Interviewer: The target is a PqqD family protein from Sellimonas.

Target sequence: MRLKDELMIHKVSDETVVVPTGKLSIEFQGIIRNNETAGFIMELLKDDRTEEELVDEVLCVYDADRETVSRDVHRIVLMLEKEGLLQ

Starting binder: SFFFEIIDVEDDEEFLETAAGLLYYVIKELRDRKKGKKEEEDEIAAIAKFDPGEIEEILEEFEDDEEVQLAKELLKLIINVFKRRKEKEQ

Every structure and binding effect discussed here is computed rather than measured.

Should I worry that Leu70→Glu, in the binder's fourth helix, might wreck binding?

Designer: Yes, binding is predicted to worsen greatly. Leu70 rests against the target's Met8, His10, Val17 and Val19, whereas the glutamate variant has no reliable bound arrangement. Burying a charge on this largely nonpolar patch is probably costly.

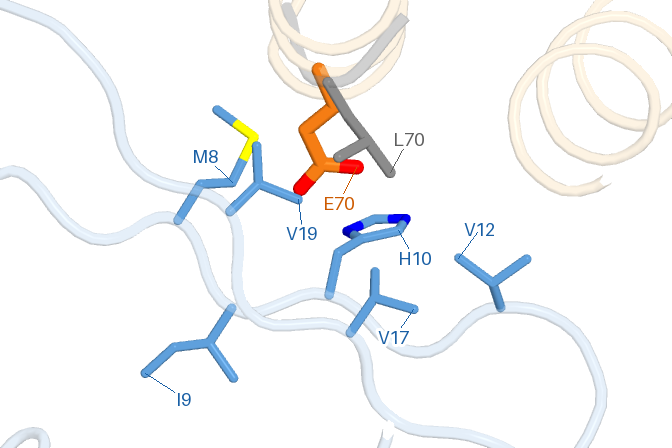
Leu70→Glu overlaid on the earlier pose near target Met8, His10, Val17 and Val19, with the old side chain gray, the new one orange and target residues blue. These views use one predicted model apiece and draw its polar contacts as dashes; the discussion ignores those that don't recur across predictions.

Interviewer: Is Glu5→Ala, in the binder's first strand, likely to hurt the interaction?

Designer: No, it probably stays the same. Glu5 makes a backbone hydrogen bond with target Arg33, while alanine only grazes that region. Binder Leu77 gains contact with target Ile31, and Ser1 and Ile6 lose some contact. The glutamate seems dispensable, but we keep the starting design.

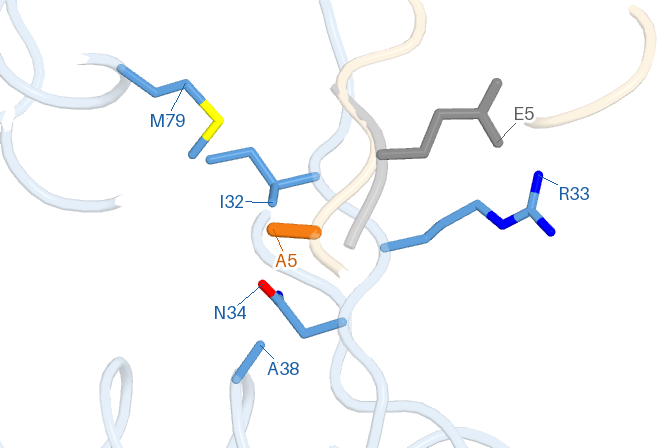
Glu5→Ala near target Ile32, Arg33 and Asn34, with the old binder overlaid on the new pose.

Interviewer: What is the net effect of Tyr25→Val in the binder's first helix?

Designer: None is predicted. Tyrosine touches target Val12 and Ser13, and valine retains Val12, which suggests the ring's extra reach adds little.

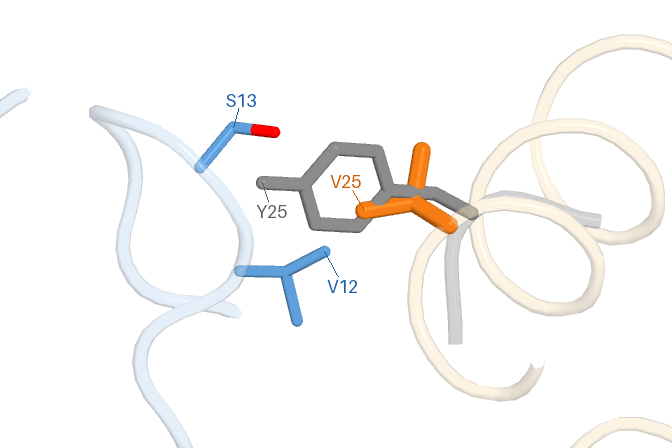
Tyr25→Val beside target Val12 and Ser13.

Interviewer: What does Phe2→Val do to the strength of the complex?

Designer: Nothing notable, in the prediction. Phe2, in the binder's opening loop, nestles among target Thr37, Ala38, Ile41, Val58, Asp72 and Ile76. Valine gives up Ile41 and Val58, and the backbone hydrogen bond moves from target Arg75 to Asp72. Partial filling apparently suffices.

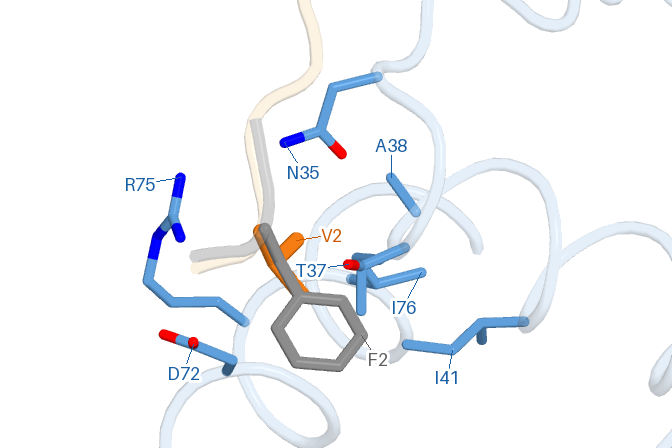
Phe2→Val near target Thr37, Ala38, Ile41, Asp72 and Ile76.

Interviewer: How do Thr18→Trp and Leu70→Ile together alter the way the binder recognises the target?

Designer: Predicted recognition worsens sharply. Thr18, in the first helix, touches target Arg33, and Leu70 covers the patch around target Val17. With both substituted, no dependable complex emerges. Tryptophan's bulk or isoleucine's shape could be responsible, and this step cannot separate them.

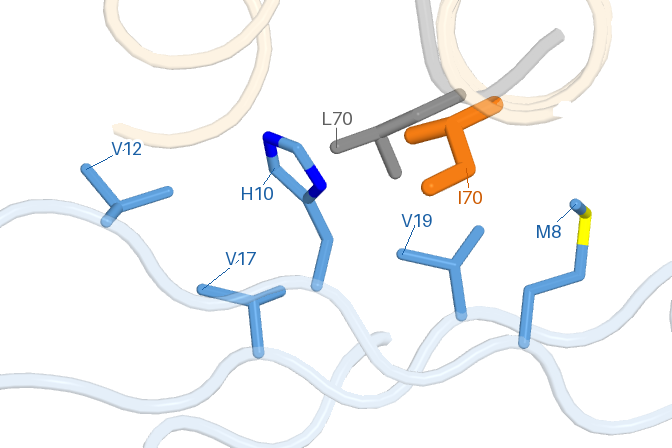
Leu70→Ile, one of the two substitutions, near target Met8, His10, Val17 and Val19.

Interviewer: Is binding lower or higher after Leu70→Val?

Designer: Lower, by prediction. Valine keeps target Met8 and His10 but loses Val17 and Val19, so being nonpolar seems insufficient without leucine's reach. Elsewhere, binder Glu5 gains a salt bridge to target Arg33, and Phe2 loses its hydrogen bond to target Arg75.

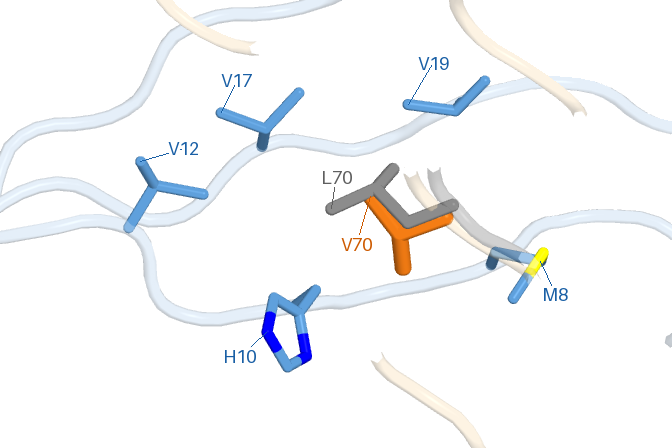
Leu70→Val near target Met8, His10, Val17 and Val19.

Interviewer: I'm worried Phe4→His, in the binder's first strand, might spoil binding. Should I be?

Designer: No, it seems to leave predicted binding alone. Phenylalanine leans on Arg75, Ile76 and Met79 of a target helix, and the smaller, more polar histidine keeps only Met79. The other contacts appear expendable.

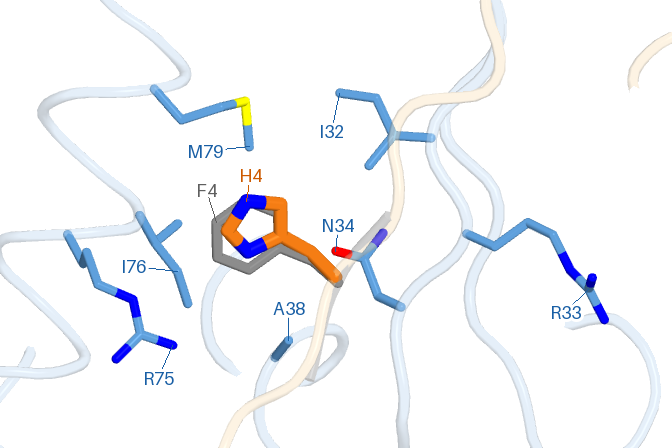
Phe4→His beside target Arg75, Ile76 and Met79.

Interviewer: Would Gln69→Arg, in the fourth helix, harm the interaction?

Designer: No, it is expected to stay about the same. Both long side chains touch target Met8, although binder Leu70 loses its own contact there. The added charge finds no evident partner, and the starting design remains the current lead.

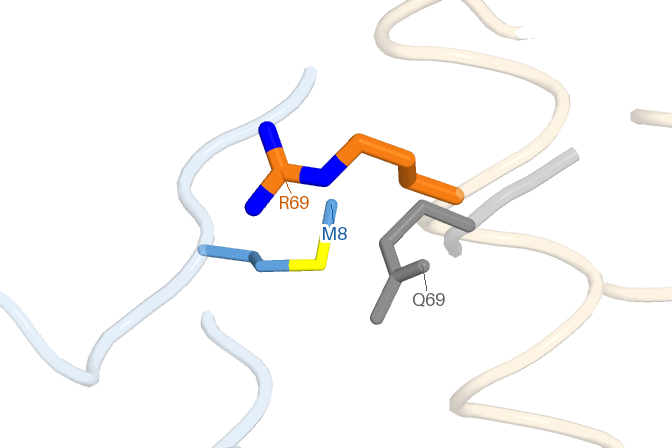
Gln69→Arg beside target Met8.

Interviewer: What is the net effect of combining Phe2→Asn with Asn80→Met?

Designer: A predicted gain in binding, so this becomes the current lead. Asn2 gives up phenylalanine's pocket and makes a backbone hydrogen bond to target Asn35, while Ser1 and Phe3 lose some hydrogen bonding. Binder Phe3 now lies against target Thr37, Ala38, Asp72 and Ile76, apparently taking over the vacated site.

In the fourth helix, Asn80 has no stable partner, but the longer methionine reaches target Gln29. Since the substitutions arrive together, neither can take the credit alone.

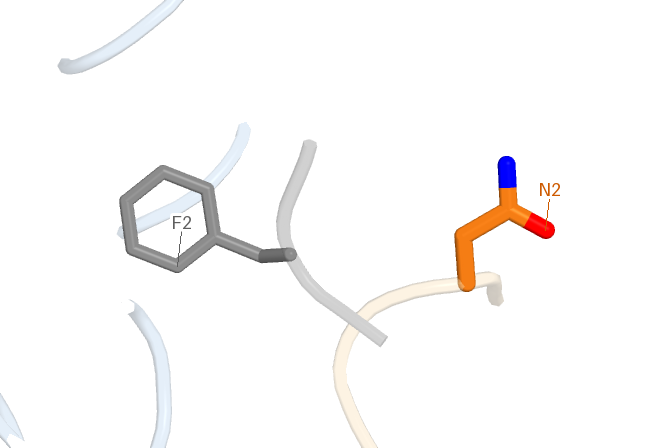
Phe2→Asn with the old binder overlaid on the new pose, where no target residue is close enough to be drawn.

Interviewer: What does Ala19→Phe, in the first helix, do to the complex?

Designer: It is predicted to weaken it severely. Alanine just brushes target Ile31, and phenylalanine leaves no trustworthy binding mode. There is probably too little room for a ring, which could disturb either the interface or the binder's own fold.

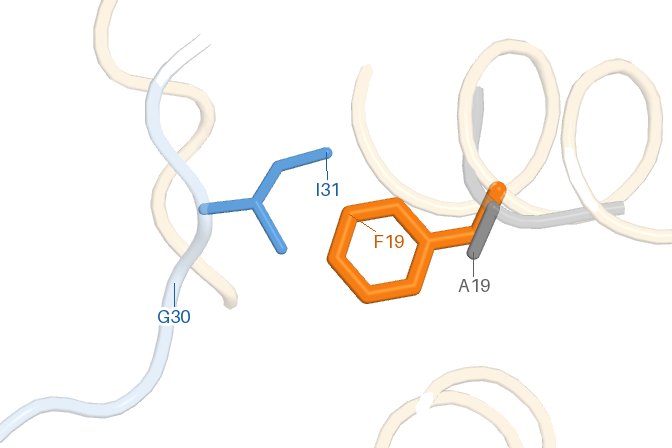
Ala19→Phe near target Gly30 and Ile31.

Interviewer: How does Leu70→Ile by itself change recognition?

Designer: Recognition worsens in the prediction. In the current lead, leucine contacts target His10, Val17 and Val19, whereas isoleucine contacts Met8 and His10. Like valine, it branches close to the backbone and misses both target valines, so shape seems to matter as well as size. It may have contributed to the earlier paired loss, though Thr18→Trp remains untested alone.

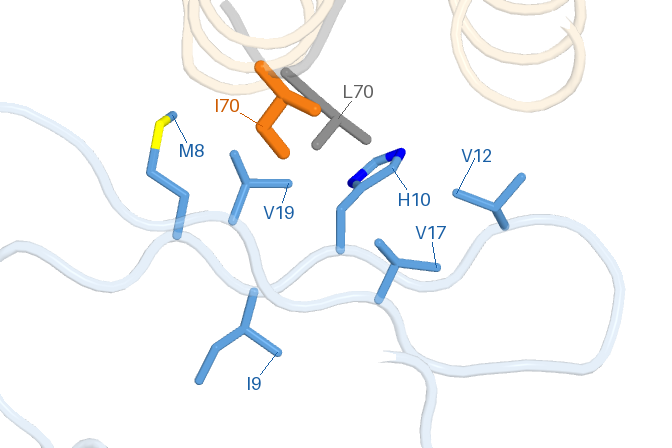
Leu70→Ile near target Met8, His10, Val17 and Val19.

Interviewer: Does Asp8→Lys, in the binder's first strand, lower or raise binding?

Designer: It raises predicted binding, and we carry it forward. Aspartate only skims target Gln29 and Gly30. Lysine lies along target Phe28 and forms a salt bridge with Glu83. Its hydrocarbon stem and positive tip plausibly suit an aromatic ring beside an acid.

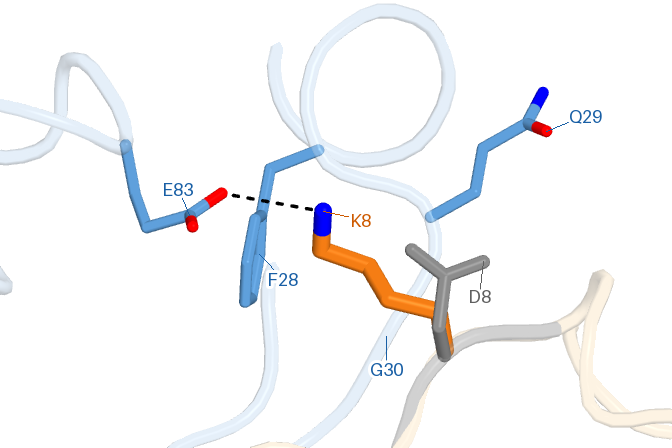
Asp8→Lys near target Phe28, Gln29, Gly30 and Glu83.

Interviewer: Should I fear for binding with Phe3→Asn?

Designer: No, the prediction is essentially unchanged. The ring's contacts with target Thr37, Ala38, Asp72 and Ile76 disappear, but the backbone pairing with Asn35 survives and Asn3 adds further contact there. Binder Asn2 moves against target Thr37 and Asp72, perhaps compensating. The current lead keeps Phe3.

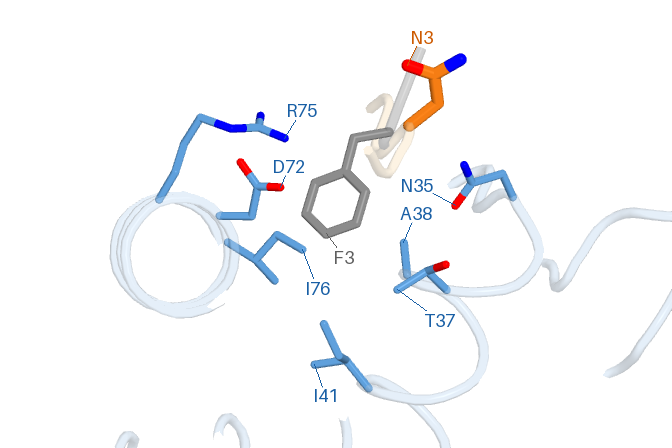
Phe3→Asn near target Asn35, Thr37, Ala38, Asp72 and Ile76.

Interviewer: Is Val9→Pro, just past the binder's first strand, likely to hurt?

Designer: Yes, it likely does. Both residues touch target Gln29, but valine's backbone hydrogen bond to it is lost. Proline lacks an amide hydrogen and restricts the backbone, which probably explains the loss, even though binder Leu77 gains contact with target Ile31.

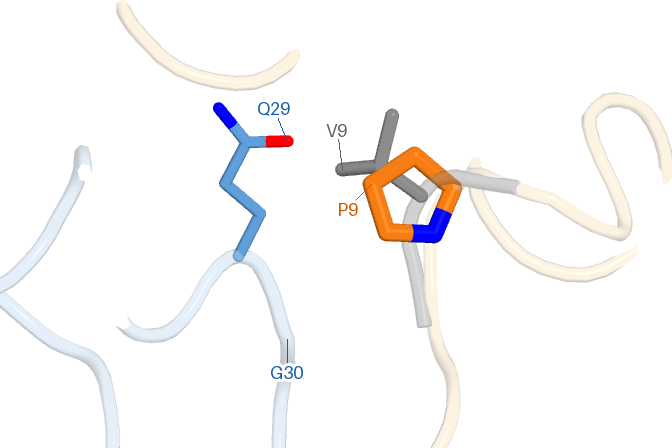
Val9→Pro beside target Gln29 and Gly30.

Interviewer: What is the net effect of Glu67→Asn in the fourth helix?

Designer: A net loss in predicted binding. Glutamate rests against target His10, and asparagine hydrogen-bonds to it instead. The contacts don't explain the decline, though the missing charge or asparagine's poorer fit in helices might.

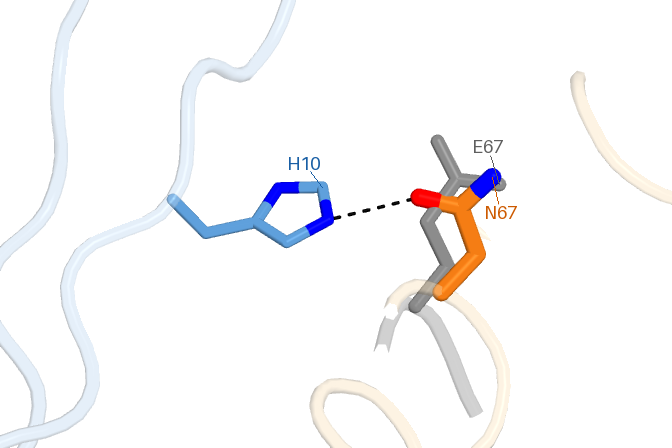
Glu67→Asn beside target His10.

Interviewer: What does Phe3→Trp do to the strength of the complex?

Designer: Nothing notable is expected. Tryptophan preserves the backbone pairing with target Asn35 and fills much the same site, gaining contact with Asn35 and Ile41 but losing Ala38. With asparagine also tolerated, this position looks permissive, and Phe3 stays.

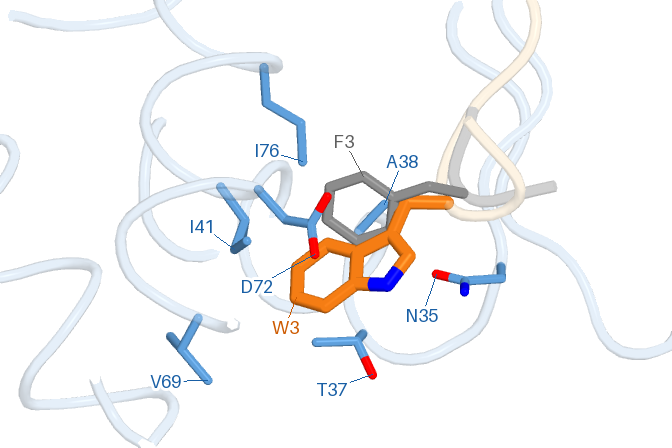
Phe3→Trp near target Asn35, Thr37, Ala38, Ile41, Asp72 and Ile76.

Interviewer: How does Leu74→Ile, in the fourth helix, alter recognition?

Designer: Predicted recognition improves, making this the current lead. Leucine makes only glancing contact with target Val19 and Ile31. Isoleucine settles against Ile31, and binder Leu77 gains contact with target Gln29 and Ile31. The swap that costs binding at position 70 seems here to tighten a nonpolar cluster.

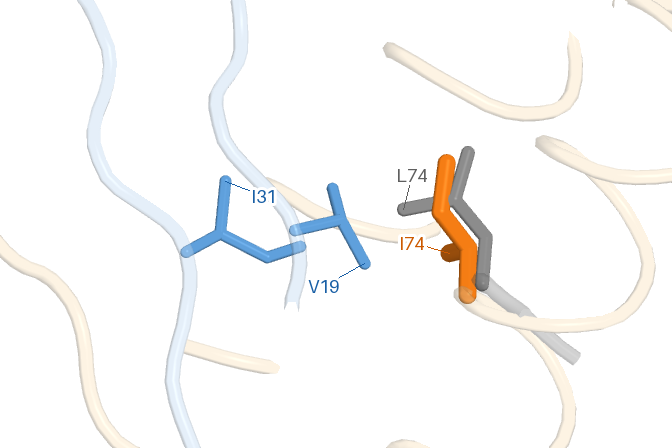
Leu74→Ile beside target Val19 and Ile31.

Interviewer: Which design comes out best overall?

Designer: That one, carrying Phe2→Asn, Asp8→Lys, Leu74→Ile and Asn80→Met. It is predicted to bind far better than the starting design, with a confidently modelled interface.

Final binder: SNFFEIIKVEDDEEFLETAAGLLYYVIKELRDRKKGKKEEEDEIAAIAKFDPGEIEEILEEFEDDEEVQLAKEILKLIIMVFKRRKEKEQ

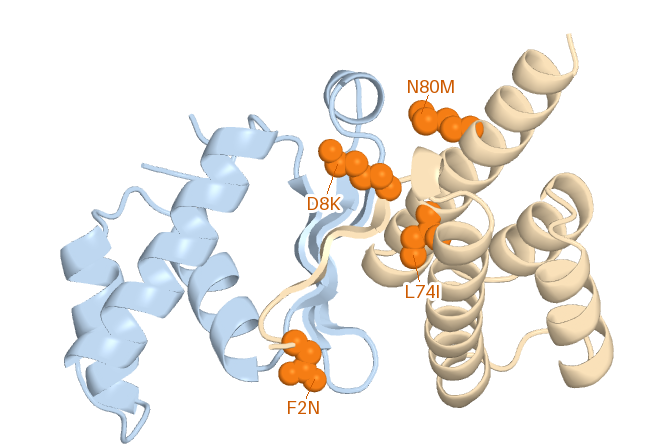
The whole final complex, with the target pale blue, the binder pale orange and the side chains that differ from the start as orange spheres.

Interviewer: What does this target want from a binder?

Designer: The predictions favor a strand-like segment whose backbone, at binder positions 3, 5, 7 and 9, pairs with target Asn35, Arg33, Ile31 and Gln29. Beside it, they favor a long, positive side chain at position 8 to meet target Phe28 and Glu83.

From the helices, they favor leucine at 70 to reach target Val17 and Val19, isoleucine at 74 against target Ile31, glutamate at 67 beside target His10, and a small residue at 19. Asn2 and Met80 are supported only as a pair. Binder Phe15 and Leu22 also cover nonpolar target surface, though neither is varied. Positions 3, 4, 5, 25 and 69 tolerate the substitutions tried.

The changes to avoid, by these predictions, are a negative charge or branching near the backbone at 70, a bulky ring at 19, proline at 9 and asparagine at 67.